An arginine stood on a strand of the target, a bacterial YdhG-like domain-containing protein, where it met an aspartate from a 78-residue minibinder. Elsewhere the site offered several tyrosines and stretches of loop. None of these binders was made or assayed, and all structures and binding effects are predictions.

Target sequence: MADAKTKPTAASVDEYLASRATAQQLVDCHAIMAICARVTGHPPVMWGPSIVGFGSYSYRYDSGHSGTSCLTGLAVRGKELVVYLMVEDPAQMELLTRLGKHRRTAACLYLKRLADVDTAVLEQLIAASVADLQRRYPGATPA

Starting binder, the initial lead: GSEREEKLIEGVIKKAKERGVEVSDEELREIIRKLMREVRTGKLQGPMKLMYMGDPSEEVMEMAVDEMVEIAKAKLKQ

## Candidate 1

The edits p.Glu70Asp and p.Ile71Val shortened neighbours in the binder's fourth helix. Glu70 had grazed target Ala2 and His65, while Ile71 lay against target Tyr61 and His65. Once both were introduced, the predicted interaction persisted essentially unaltered, and the starting design remained the current lead. Asp70 rested on target His65 and Val71 kept the isoleucine's partners, suggesting tolerance for conservative trimming.

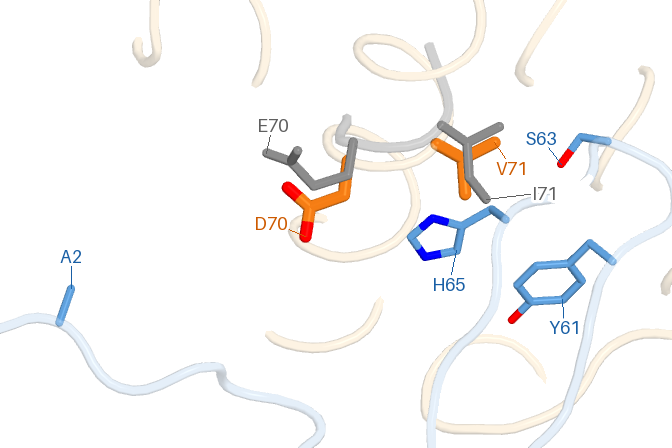
The edits p.Ile71Val and p.Glu70Asp, with old side chains in gray, new ones in orange, and target Ala2, Tyr61, Ser63 and His65 in blue. These views use one predicted model apiece and draw its polar contacts as dashes; the discussion ignores those that don't recur across predictions.

## Candidate 2

Here p.Gly54His replaced a loop glycine that skimmed target Thr105, Cys108 and Tyr110. Alongside it, p.Glu67Ser shortened a helix residue that hydrogen-bonded to target Tyr59 and Tyr61 and leaned on His65. Binding was modelled for the pair, which hurt it. No reliable bound arrangement emerged. Serine may have been too short to reach the tyrosines, or histidine too bulky for the loop.

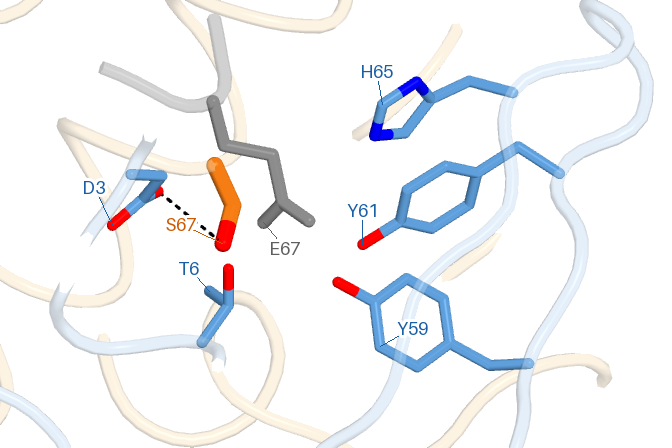
The edit p.Glu67Ser with target Tyr59, Tyr61 and His65.

## Candidate 3

This candidate combined p.Gln45Ile and p.Ile71Leu. Binder loop residue Gln45 had lain against target Tyr59, its backbone hydrogen-bonded to Tyr61, and binder Ile71 had touched target Tyr61 and His65. Predicted affinity after the edits was reduced. The binder's placement became uncertain. Isoleucine, branched near the backbone, may have suited the loop poorly, although the leucine could also have contributed.

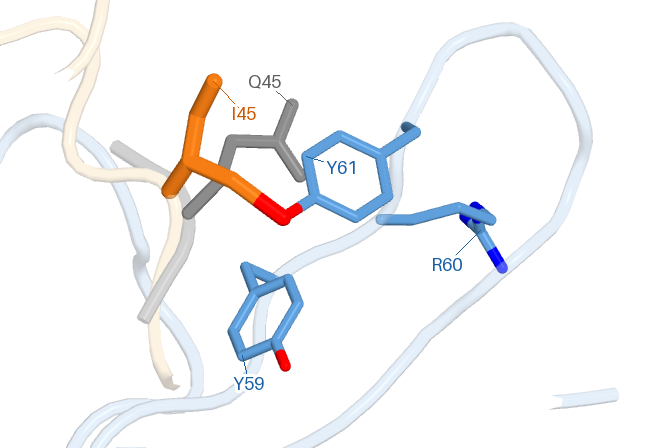
The edit p.Gln45Ile with target Tyr59, Arg60 and Tyr61.

## Candidate 4

The edits were p.Gly46Gln, at a loop position brushing target Tyr57, Tyr59 and Ser69, and p.Glu62Trp, at a helix position without lasting target contact. The variant was predicted to bind less strongly. Its contacts could not be assigned, but the loop plausibly needed glycine's small size or backbone freedom.

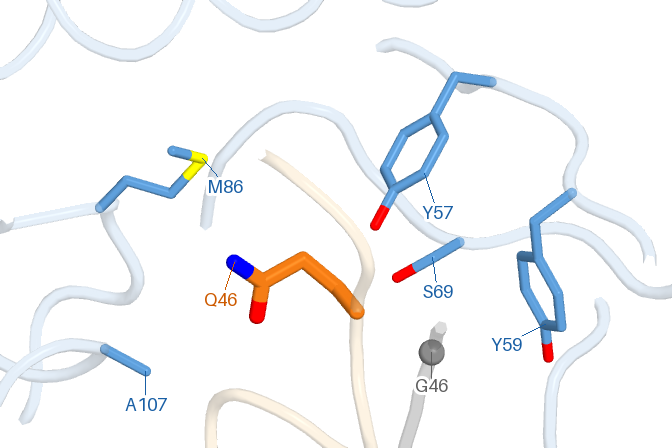
The edit p.Gly46Gln, laid onto the earlier design's pose, with target Tyr57, Tyr59 and Ser69.

## Candidate 5

Aromatic rings replaced acids in p.Asp55Trp and p.Glu70Phe. Binder Asp55 had formed salt bridges with target Arg77 and Arg103, and its backbone had hydrogen-bonded to Arg77 and Tyr110. Binder Glu70 had only grazed target Ala2 and His65. Once the rings were introduced, the modelled interaction weakened. No dependable pose was found. Losing the negative charge that paired with the arginines was a likely contributor.

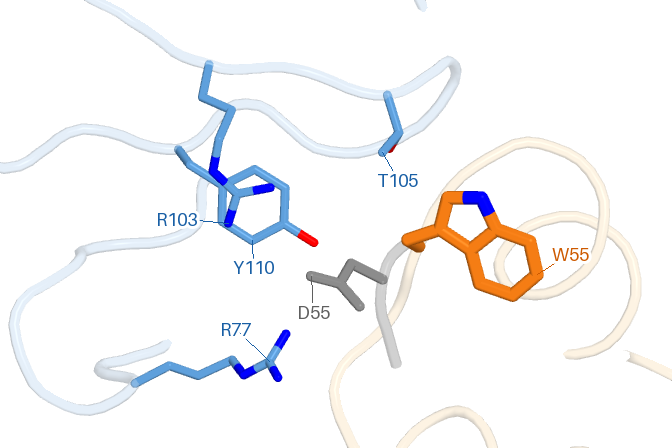
The edit p.Asp55Trp with target Arg77, Arg103 and Tyr110.

## Candidate 6

Next came p.Gly42Lys and p.Ala72Val. The backbone of binder loop residue Gly42 had hydrogen-bonded to target Arg136, whereas binder Ala72, in the fourth helix, had no regular target partner. Binding was modelled for these edits, which helped it, and the variant became the current lead.

Lys42 formed a salt bridge with target Asp62 and a hydrogen bond to the backbone of target Arg60. Nearby, binder Leu44 gained contact with target Tyr59, and the binder's Gln45 backbone bonded to target Tyr57 and Ser69. Val72 stayed off the interface. The new charge pair was the likelier explanation, though neither edit was tried alone.

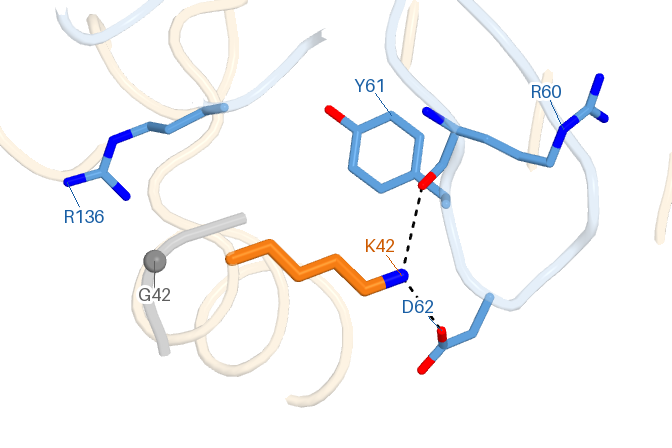
The edit p.Gly42Lys with target Arg60, Asp62 and Arg136.

## Candidate 7

Adjacent loop residues changed in p.Asp55Tyr and p.Pro56Tyr. Both had hydrogen-bonded through their backbones to target Arg77, and the aspartate also engaged target Tyr110 and paired with the charges of Arg77 and Arg103. Computed affinity afterwards was greatly reduced. The binder could not be placed reliably, perhaps because the loop had lost both its charge and proline's rigidity.

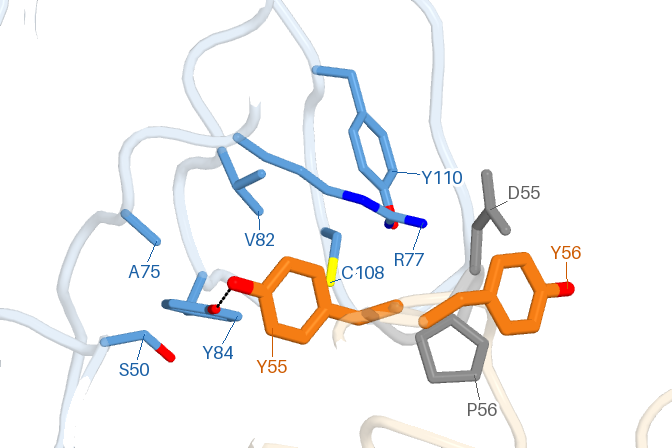
The edits p.Asp55Tyr and p.Pro56Tyr with target Arg77, Tyr84 and Tyr110.

## Candidate 8

The edit p.Gln45Glu added a charge, and p.Glu59Arg reversed one. Binder Gln45 had touched target Met86 and bonded through its backbone to Tyr57 and Ser69. Binder Glu59, in the fourth helix, had formed a salt bridge with target Arg20, hydrogen-bonded to Ser50 and rested against Pro49 and Ser50. The variant was expected to bind far less strongly. Its pose was unresolved, but an arginine facing target Arg20 would plausibly have been repelled.

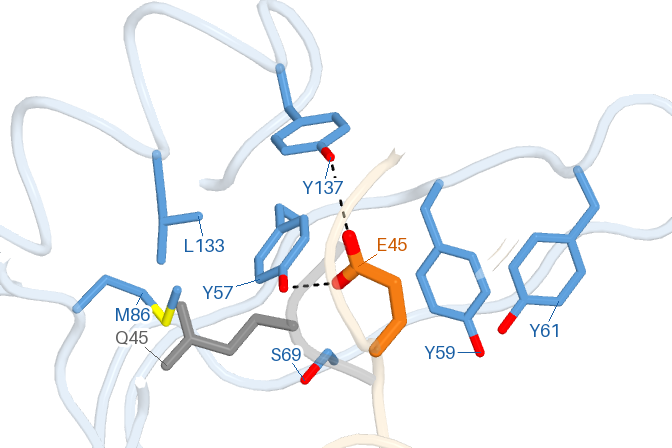
The edit p.Gln45Glu with target Tyr57, Ser69 and Met86.

## Candidate 9

This candidate carried p.Glu67Met and p.Ile71Leu. The glutamate had nestled against target Tyr59 and Tyr61 and hydrogen-bonded to both, while the isoleucine touched target Tyr61 and His65. Once the edits were introduced, the predicted interaction weakened sharply. No trustworthy complex emerged. Methionine offered length but probably could not replace the carboxylate's hydrogen bonds. The leucine, shared with candidate 3, also remained suspect.

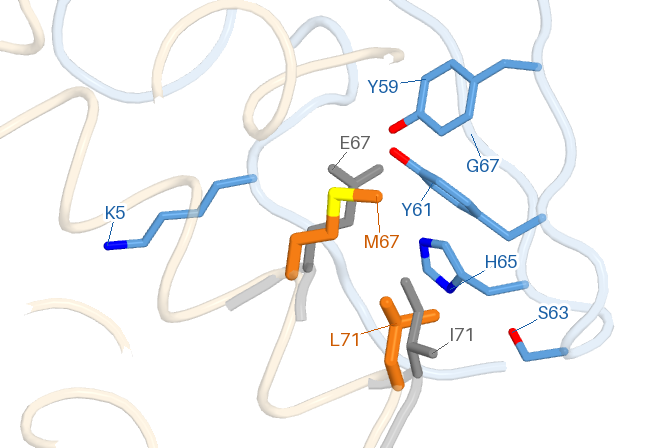
The edits p.Glu67Met and p.Ile71Leu with target Tyr59, Tyr61 and His65.

## Candidate 10

The edit p.Leu44Pro replaced a loop residue lying against target Tyr59, Tyr61 and Tyr137, and p.Met61Leu altered a helix position with no persistent target contact. Binding was computed for the pair, which helped it, and both edits joined the current lead.

Neither new residue held steady contact with the target. Binder Gln45, however, gave up target Met86 and its backbone bonds to Tyr57 and Ser69. It now hydrogen-bonded to target Tyr57 through its side chain and to Tyr61 through its backbone, and lay against Tyr59. Proline may have stiffened the loop in a useful shape, or leucine may have steadied the helix.

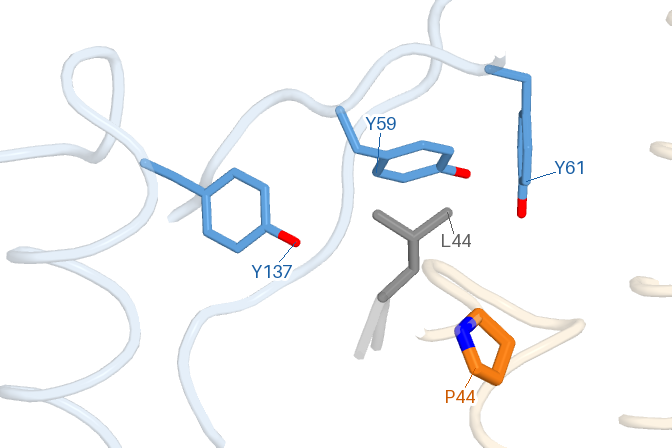
The edit p.Leu44Pro with target Tyr59, Tyr61 and Tyr137.

## Candidate 11

The next edits were p.Gly46Asn and p.Asp66Ala. The glycine had lightly touched target Tyr57, Tyr59 and Ser69, and the aspartate, in the fourth helix, had met target Lys5. Predicted affinity after these edits was much reduced. The binding geometry was unclear. As in candidate 4, a side chain at binder position 46 may have crowded the loop, though removing an acid beside the lysine could also have mattered.

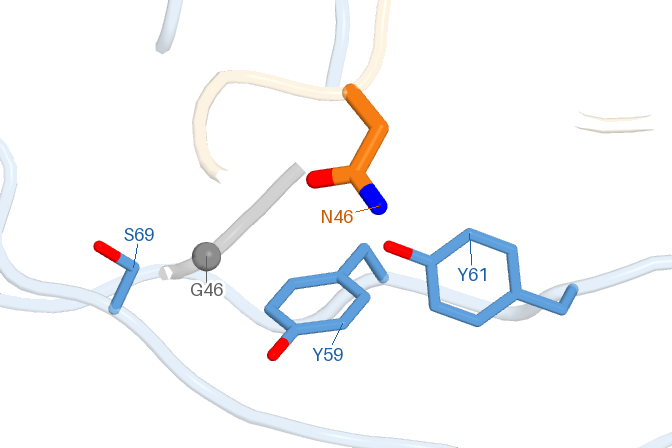
The edit p.Gly46Asn, laid onto the earlier design's pose, with target Tyr59, Tyr61 and Ser69.

## Candidate 12

Here p.Met53Thr accompanied p.Glu67Tyr. Met53, in the binder's third helix, had rested on target Met86 and Ala106, its backbone bonded to target Thr105, Ala106 and Ala107. Binder Glu67 had touched target Thr6 and hydrogen-bonded to Tyr59 and His65. The variant was predicted to bind much less strongly. No convincing pose remained. Threonine may have disturbed the backbone pairing, and tyrosine may have fitted poorly in the glutamate's place.

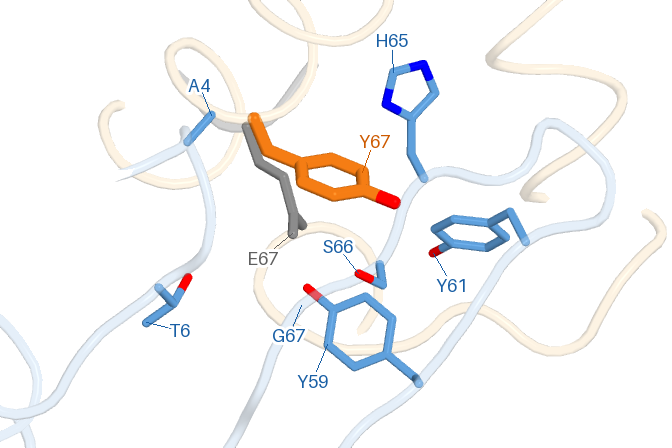
The edit p.Glu67Tyr with target Thr6, Tyr59 and His65.

## Candidate 13

On its own, p.Glu59Gln neutralized the binder residue that had paired with target Arg20, hydrogen-bonded to Ser50 and touched Pro49. Once it was introduced, the computed interaction weakened. Gln59 still lay against target Pro49 and Ser50, but the salt bridge and hydrogen bond were gone. Contacts also shifted elsewhere, with binder Asp55 gaining target Tyr84 and losing its backbone bond to Arg77. Because glutamine nearly matches glutamate in size, the charge appeared to be what mattered.

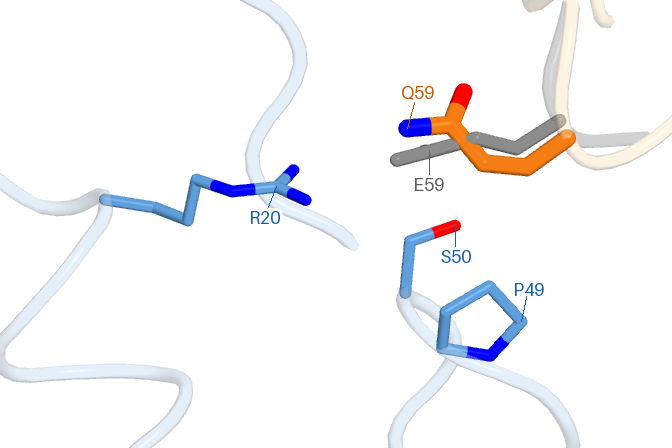
The edit p.Glu59Gln with target Arg20, Pro49 and Ser50.

## Candidate 14

Positive charges entered with p.Glu38Lys and p.Ser57Arg. Glu38, in the binder's second helix, had hydrogen-bonded to the backbone of target Asp62 despite their like charges. Binder loop residue Ser57 had sat against target Arg77. Binding was modelled for the combination, which hurt it severely. The new contacts could not be determined, but a bulky cation beside target Arg77 may have outweighed any benefit of lysine near Asp62.

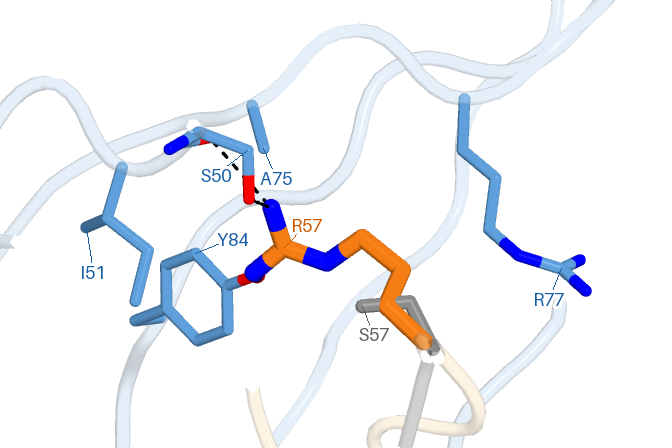
The edit p.Ser57Arg with target Ser50, Arg77 and Tyr84.

## Candidate 15

The single edit p.Lys73Leu changed a fourth-helix residue that had no sustained contact with the target. Predicted affinity afterwards was greatly improved, and the variant became the current lead.

Leu73 also stayed clear of the target. Binder Gln45, Lys49 and Glu70 gained packing against target Tyr57, Ala107 and His65, respectively, while binder Glu38 withdrew from the like-charged target Asp62. Direct contacts at the edited position did not explain the gain. Leucine may have stabilized the binder's fold and so adjusted its fit.

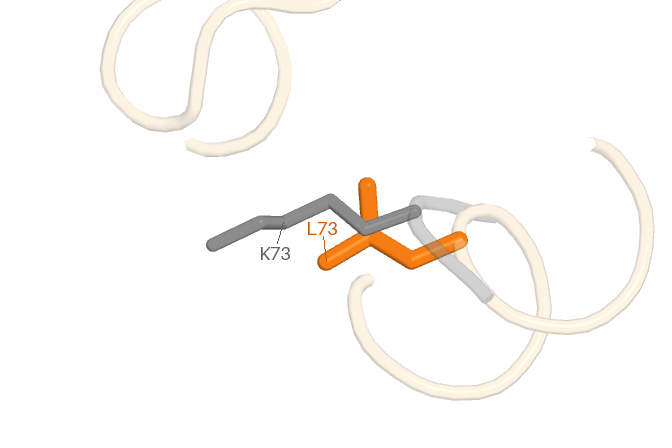
The edit p.Lys73Leu, with no target residue close enough to be drawn.

## Candidate 16

This candidate joined p.Pro56Tyr with p.Glu70Gln. The proline's backbone had hydrogen-bonded to target Arg77, and the glutamate had leaned on target His65. The variant was expected to bind far less strongly. Tyr56 merely brushed target Thr105 and Tyr110, and Gln70 only grazed target Ala2 and His65. Binder Asp55 lost its backbone bond to target Arg77 and its salt bridge with Arg103, suggesting that proline had helped position it, although the edits were not separated.

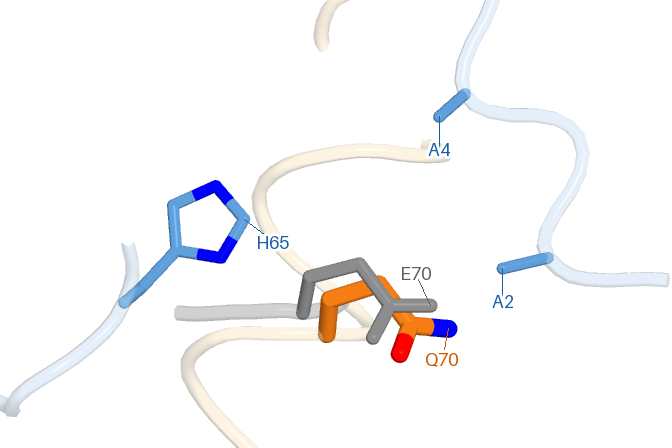
The edit p.Glu70Gln with target Ala2, Ala4 and His65.

## The resulting design

Candidate 15 was the best overall, predicted to bind far better than the start. It carried p.Gly42Lys, p.Leu44Pro, p.Met61Leu, p.Ala72Val and p.Lys73Leu.

Final sequence: GSEREEKLIEGVIKKAKERGVEVSDEELREIIRKLMREVRTKKPQGPMKLMYMGDPSEEVLEMAVDEMVEIVLAKLKQ

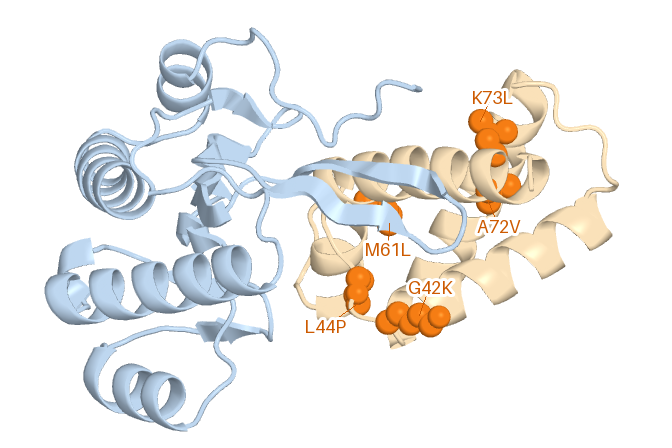
The whole final complex, with the target in pale blue, the binder in pale orange and side chains that differ from the start as orange spheres.

The predictions favored complementary charges: binder Asp55 against target Arg77 and Arg103, binder Glu59 against target Arg20, binder Asp66 against target Lys5, and binder Lys42 against target Asp62. Of these, only Glu59 was probed alone. Around the target's tyrosines and His65, they favored hydrogen-bonding side chains at binder Gln45 and Glu67, with isoleucine or valine at position 71. Binder Met53 supplied hydrophobic packing and backbone pairing with target Ala106 and Ala107.

Within the binder, the predictions favored glycine at 46 and 54, proline at 44 and 56, and leucine at 73 away from the interface, although only the leucine's effect was isolated. They disfavored variants that removed the acids at 55, 59 or 67, placed arginine opposite the target's arginines, or put bulky rings into the binder's loop at 54 to 56.